# Fitting a nanobody to a phage YopX domain

The site on this target, a YopX protein domain-containing protein from unclassified Caudoviricetes, mixes greasy side chains with acids, bases and exposed strand backbone. A binder has to cover the nonpolar parts while finding partners for any polar groups it cuts off from water.

Target sequence: MIFKDINNQEIKDGDIVKITDCKWNDYDVYEIKYRNDDFWVMAHGEIVDLLLNFSNKNRYDIEVLND

Starting nanobody (VHH): QVQLVESGGGLVQAGGSLRLSCVVSGSFLNFRSSGWYRQAPGKQRELVAAISSSGSTYYVDSVKGRFTISKDNAKKTVYLQMNSLKPEDTADYFCNLKFVSGGFKSVWGQGTQVTVSS

The predicted pose of the binder on its target:
């Protein structure tokens, strides 16, 4: 399964992403980890959720942060 | 206000099994992942297993194949089935819920001790 950010960039293992929740107009920065055939959203070594569960583009904007 | 109460810890011999339970009480929020974390004396708390809001599971390498995380939404309970226990699994085990309420937040339980004797 391929996920793309708001700039049509493919999201990959090890990426740092900004996820904005447009309902609350708030954001945070996460690390993406690919494991067990899924992409996981992580913060501070803790699991947040599957990346798939942020795929509602009417609610979440995902942006890969380039260094 | 959300509270988590862990139970099921104890003393067990190596090779044995335990089942941890984490009961969620209080006001309901839409939760993201649930997970089990552990902290051995003198060490940082580390992820053991997590279950996503949609039911997919994540395990760290050291427990994969031995531990199983599950949840029962009707009972508001998250479980950790621990088989083939090793002395290295000795730790305080904490349940965690991730949720969104004006921002990303965590809720932690008080912990339940697991001691595995050789």

All structures and changes in binding described here are computed, not measured at the bench. Numbering runs sequentially along each chain, without an antibody scheme.

At the start, the binder's CDR2 lies against target Arg35, Trp40 and Leu50, CDR1 reaches target Asp49, and CDR3 and the framework meet target Glu46, Ile47 and Val48. Each design is made from and compared with the incumbent, the best design so far.

## F104L

For the F104L variant, predicted affinity rises relative to the starting nanobody, and it becomes the incumbent. In the binder's CDR3, Phe104 rests on target Val48, whereas Leu104 reaches target Tyr30 as well. The backbone of neighbouring binder Gly103 gains a hydrogen bond to target Asp26. The smaller, more flexible hydrophobe may let the loop settle closer.

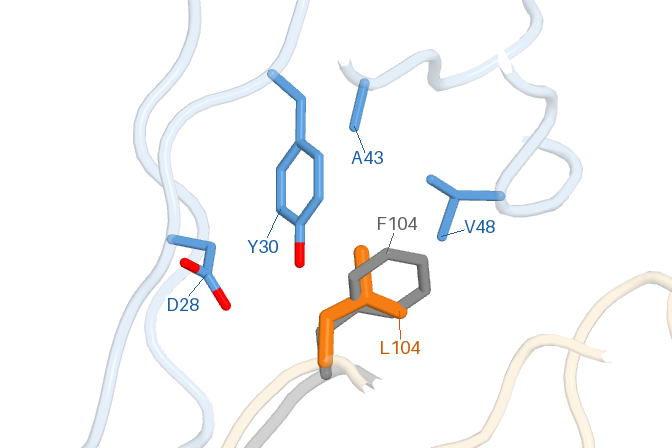
F104L beside target Tyr30 and Val48, with the old side chain gray, the new one orange and target residues blue. Only one of the repeated predictions is pictured each time, with dashes for its possible hydrogen bonds; the text goes by what most predictions agree on, which may be fewer bonds.

## Y58Q

On this prediction, Y58Q would make binding much weaker. The binder's Tyr58, in CDR2, hydrogen-bonds to target Lys33 and Arg35 and lies against both, along with Trp40 and Ile47. Glutamine still touches target Arg35 and Trp40 but makes neither bond. It apparently cannot replace a broad ring with a polar tip.

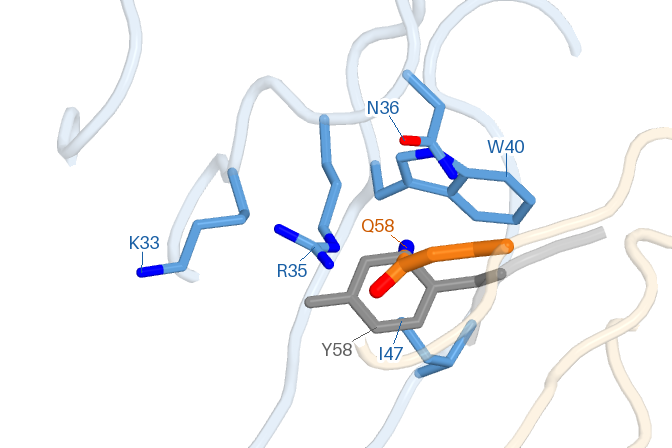
Y58Q among target Lys33, Arg35, Trp40 and Ile47.

## S52L

Once S52L is made, the binder is expected to grip the target more tightly than the incumbent does, and the swap is kept. Ser52 in CDR2 already meets target Trp40 and Leu50; leucine retains both and adds target Asp49. Better coverage of this hydrophobic patch seems to outweigh the hydrogen bonds lost from binder Ser33 to target Val48 and from binder Ser53 to target Asp49.

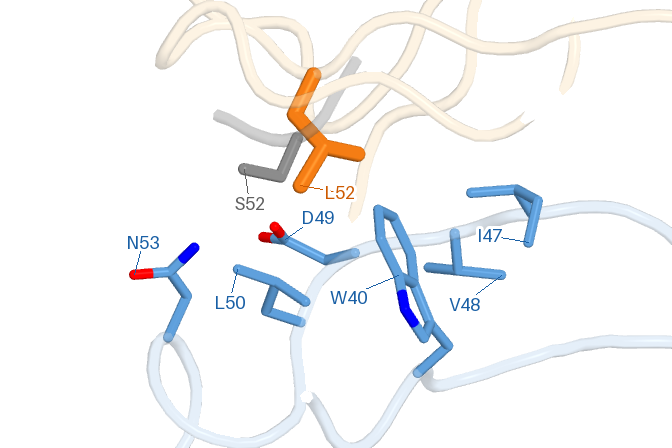
S52L next to target Trp40, Asp49 and Leu50.

## S56G and K98G

With S56G and K98G, predicted binding is greatly diminished. Binder Ser56 in CDR2 only grazes target Trp40 and Leu50, but Lys98 in CDR3 lies along target Glu46, Ile47 and Val48 and forms a salt bridge with the glutamate. The variant cannot be placed reliably on the target. Glycines remove side chains and loosen loops, though either swap could be responsible.

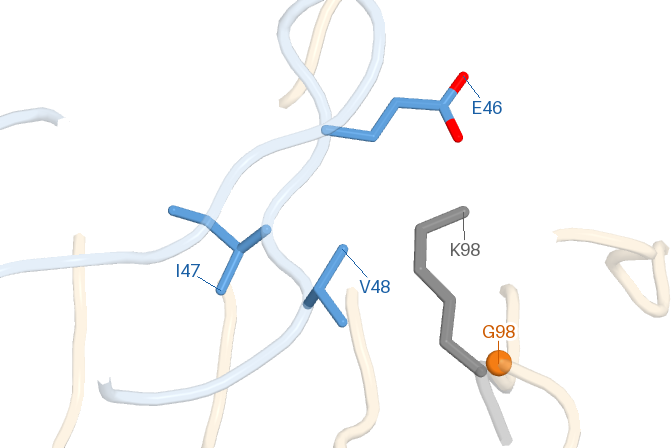
K98G near target Glu46, Ile47 and Val48, with the variant laid onto the earlier design's pose.

## G103L

For the G103L variant, computed affinity falls below the incumbent's. Gly103 in CDR3 skims the target around Asp26 and Tyr30. Leucine presses against target Ile19, Asp21, Asp26, Tyr27 and Tyr30, and its backbone hydrogen-bonds to that last residue. However, binder Arg32 loses its bond to the target's Asn53 backbone, and binder Ser33 loses packing on target Ile47 and Val48. The added bulk may win local contact by unseating CDR1.

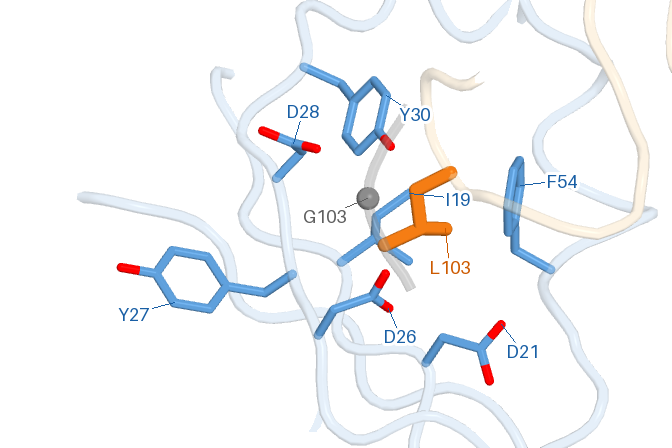
G103L with target Ile19, Asp21, Asp26, Tyr27 and Tyr30.

## A50G and S101P

Together, A50G and S101P would make binding far weaker, on this prediction. Without its methyl group, binder position 50 in CDR2 nearly loses touch with target Ile47. Pro101 in CDR3 meets target Trp24 as serine does, while binder Arg32 loses hydrogen bonds to target Asn53 and Tyr60. Lost packing, a reshaped loop or both could be the cause.

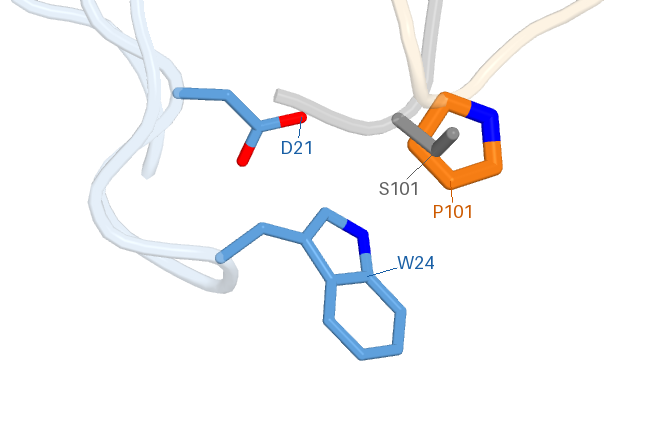
S101P beside target Asp21 and Trp24.

## Y58L

Once Y58L is made, the modelled grip is much looser than the incumbent's. Leucine preserves the binder's packing against target Arg35, Trp40 and Ile47, but its side chain cannot hydrogen-bond to target Lys33 or Arg35. Taken with Y58Q, this suggests that the position needs both packing and a well-placed polar group.

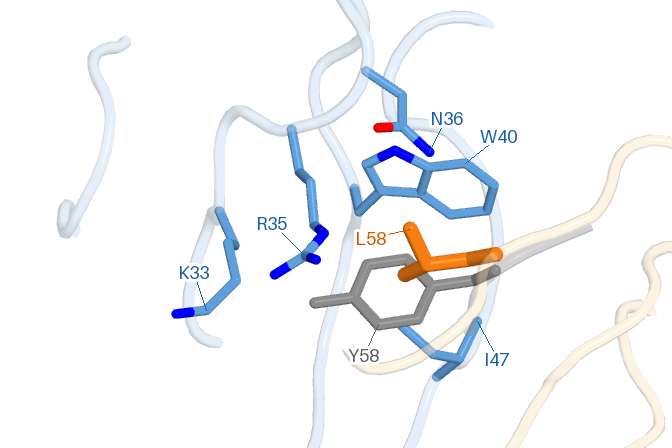
Y58L among target Lys33, Arg35, Trp40 and Ile47.

## S56V and K98V

In the mutant carrying S56V and K98V, predicted binding is enhanced, and both swaps carry forward. Binder Val56 sits against target Trp40, which serine only brushes. Binder Val98 keeps target Val48 but gives up Ile47 and the salt bridge to Glu46. That target glutamate now takes hydrogen bonds from binder Asn96 and Ser106, which may explain why the salt bridge is dispensable. Neither valine can be credited separately.

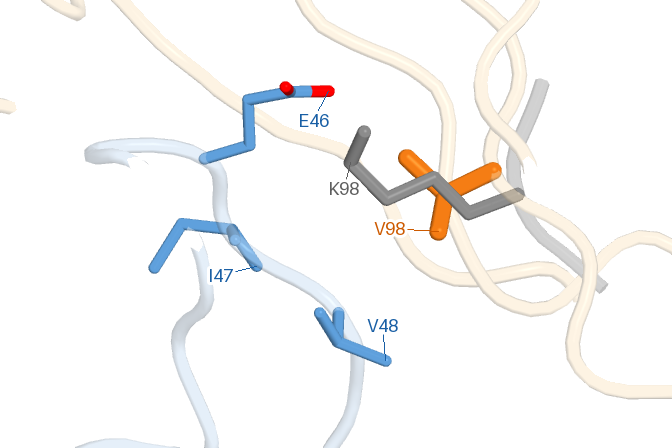
K98V beside target Glu46, Ile47 and Val48.

## S33A

For the S33A variant, predicted affinity stays about level, so the incumbent stands. Ser33 in CDR1 touches target Ile47 and hydrogen-bonds to its backbone. Alanine drops the bond but nestles against both Ile47 and Val48 of the target, plausibly an even trade.

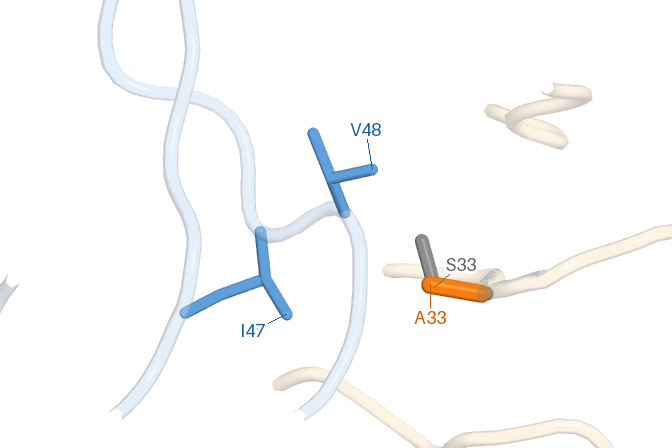
S33A next to target Ile47 and Val48.

## V98P

The prediction is that V98P would weaken binding sharply. Binder Val98 rests on target Val48, and with proline there is no trustworthy bound arrangement to inspect. Proline removes a backbone NH and restricts the chain, so it may distort the base of CDR3.

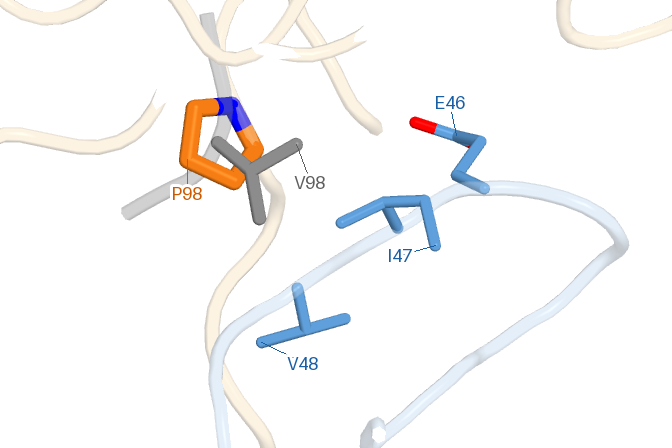
V98P superimposed on the earlier design's pose, near target Glu46, Ile47 and Val48.

## L52F and Y59H

With L52F and Y59H made, the binder is predicted to hold on far more loosely than the incumbent does. In CDR2, Phe52 keeps target Asp49 and Leu50 but trades Trp40 for Ile47, and His59 lacks Tyr59's backbone hydrogen bond to target Arg35. Binder Ala50 and Val56 also lose their packing. The larger ring at 52 may displace the loop, although the histidine could contribute.

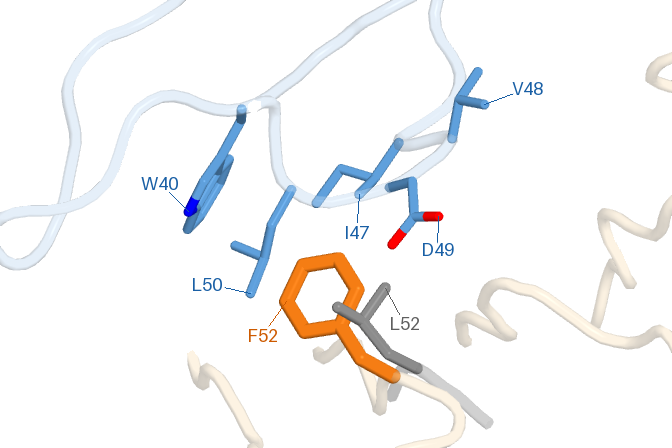
L52F among target Trp40, Ile47, Asp49 and Leu50.

## S106T

In mutant S106T, computed binding is roughly preserved, and the incumbent stays. Ser106 in CDR3 hydrogen-bonds to target Glu46; threonine hardly reaches it, and binder Asn96 loses its bond there too. A regained bond from binder Ser33 to the target's Val48 backbone may compensate, or the glutamate bonds may be worth little.

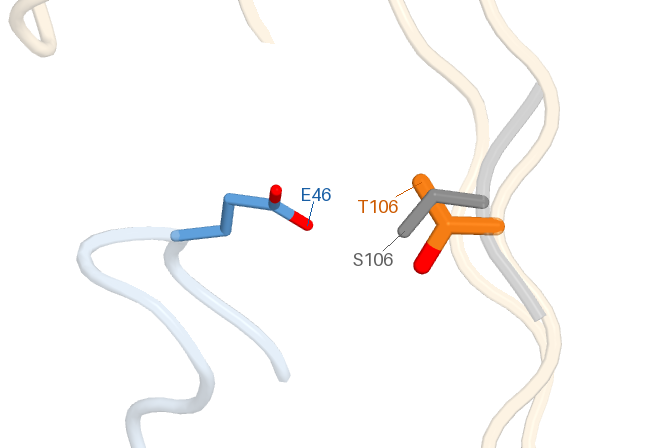
S106T beside target Glu46.

## L52K

For the L52K variant, predicted affinity falls steeply from the incumbent's. Binder Leu52 covers target Trp40, Asp49 and Leu50, while the lysine variant yields no dependable complex. Although the aspartate offers an opposite charge, burying an ammonium group against the hydrophobic pair probably costs too much.

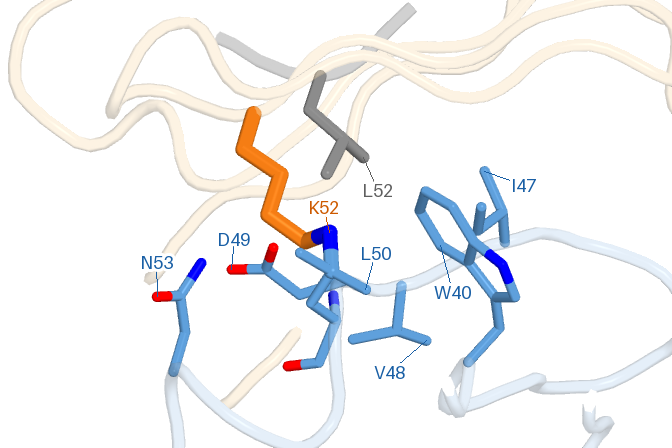
L52K overlaid on the earlier design's pose, with target Trp40, Asp49 and Leu50.

## R32E and L52G

As modelled, R32E with L52G would make binding much weaker. Arg32 in CDR1 forms a salt bridge with target Asp49, leans on target Phe54 and hydrogen-bonds to target Tyr60. Glutamate instead puts a negative charge beside that aspartate, while binder Gly52 leaves target Trp40 with only a glancing contact. Binder Ser53 regains its bonds to target Asp49, evidently not enough. Repulsion and lost packing are both plausible causes.

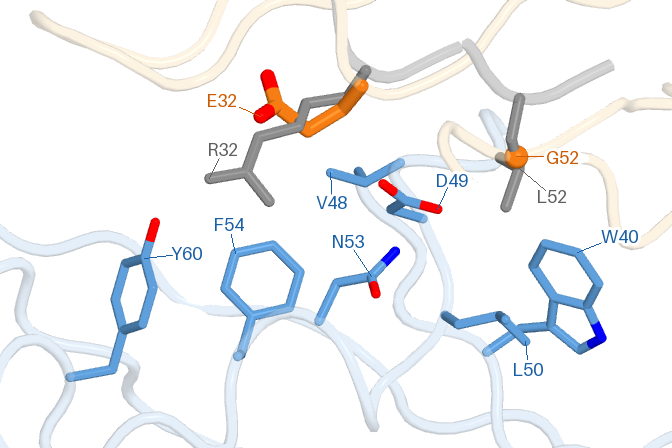
R32E and L52G with target Trp40, Asp49, Leu50, Phe54 and Tyr60.

## Y58R and Y59D

Once Y58R and Y59D are made, the expected grip is far looser than the incumbent's. Binder Arg58 retains much of tyrosine's packing but loses its hydrogen bonds and brings positive charge close to target Arg35. Binder Asp59 scarcely meets that arginine, and the backbone bond from position 59 is gone. An opposite charge presumably helps only if it can reach its partner, though the two swaps' effects cannot be separated.

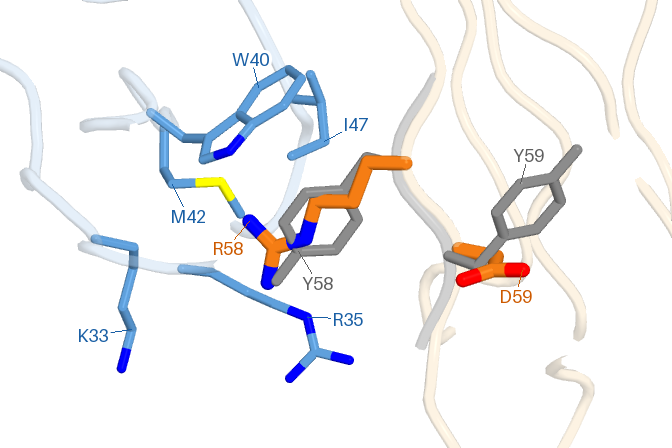
Y58R and Y59D near target Lys33, Arg35, Trp40 and Ile47.

## S33P and Y58F

With S33P and Y58F, predicted binding is severely diminished. Both swaps remove a binder hydroxyl: Ser33 normally bonds to the target's Ile47 backbone, and Tyr58 to target Lys33 and Arg35. No reliable pose emerges. Since proline could also deform CDR1, this design does not isolate the value of the tyrosine hydroxyl.

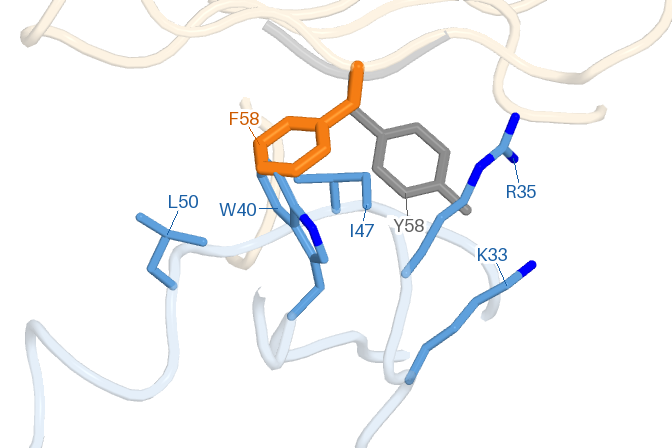
Y58F near target Lys33, Arg35 and Trp40, with the variant placed in the earlier design's pose.

## S33L and L104I

For the variant with S33L and L104I, computed affinity drops far below the incumbent's. Binder Leu33 touches target Ile47 without serine's hydrogen bond. Binder Ile104 keeps target Val48 and finds Phe54, but loses leucine's contacts with target Asp28 and Tyr30, including a backbone bond to the aspartate. Binder Tyr58 and Tyr59 also lose their bonds to target Arg35, suggesting that added bulk or altered branching shifts the wider interface.

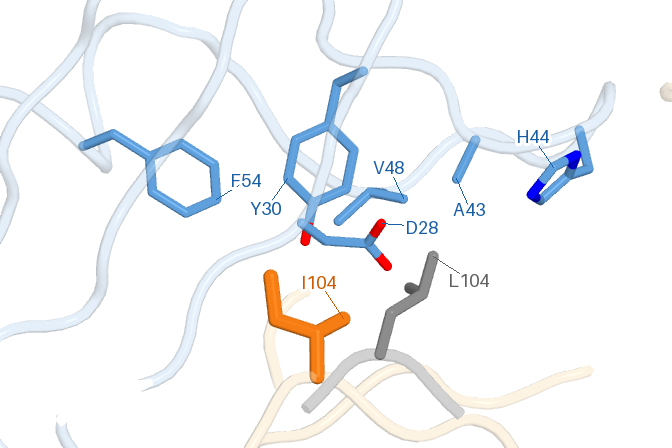
L104I among target Asp28, Tyr30, Val48 and Phe54.

## Y58A and N96Y

On this prediction, Y58A with N96Y would make binding far weaker. Alanine strips away the binder ring that spans target Lys33, Arg35, Trp40 and Ile47, while a bulky tyrosine replaces the CDR3 asparagine bonded to target Glu46. The variant has no convincing placement. The single swaps at binder position 58 make Y58A a likely contributor, without clearing N96Y.

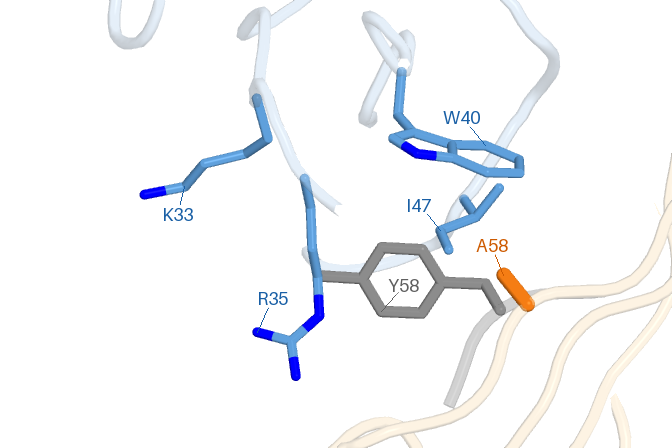
Y58A with target Lys33, Arg35, Trp40 and Ile47.

## The final design: S52L, S56V, K98V and F104L

The best design overall carries these four swaps. It is predicted to bind far better than the starting nanobody, and its interface is modelled with confidence.

Final sequence: QVQLVESGGGLVQAGGSLRLSCVVSGSFLNFRSSGWYRQAPGKQRELVAAILSSGVTYYVDSVKGRFTISKDNAKKTVYLQMNSLKPEDTADYFCNLVFVSGGLKSVWGQGTQVTVSS

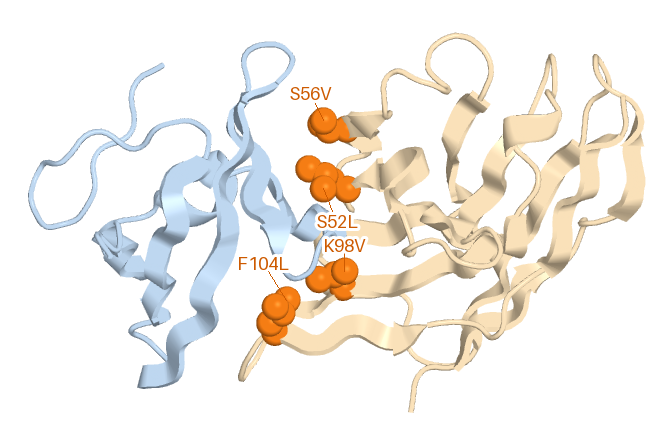
The whole final complex, with the target pale blue, the binder pale orange and side chains that differ from the start as orange spheres.

## What this target wants from a binder

The predictions favor modest aliphatic side chains over the target's hydrophobic patches. Binder Leu52 on target Trp40 and Leu50, and binder Leu104 on target Tyr30 and Val48, each help individually. Valines at binder positions 56 and 98 help as a pair, even at the price of a salt bridge.

They also favor keeping binder Tyr58, whose ring covers target Trp40 and Ile47 while it bonds to target Lys33 and Arg35. Arginine at binder position 32, facing target Asp49, and alanine at 50, on target Ile47, look worth keeping too, though that evidence comes from paired swaps. Small residues have some latitude: binder position 33 accepts serine or alanine, and 106 serine or threonine.

The binder swaps to avoid on these predictions are lysine at 52, glutamine or leucine at 58, proline at 98 and leucine at 103. Less directly, the paired swaps warn against glycine at packing positions, extra bulk at 33 or an aromatic ring at 52, and like charges beside target Arg35 or Asp49. Added contact seems to pay only when the rest of the interface stays seated.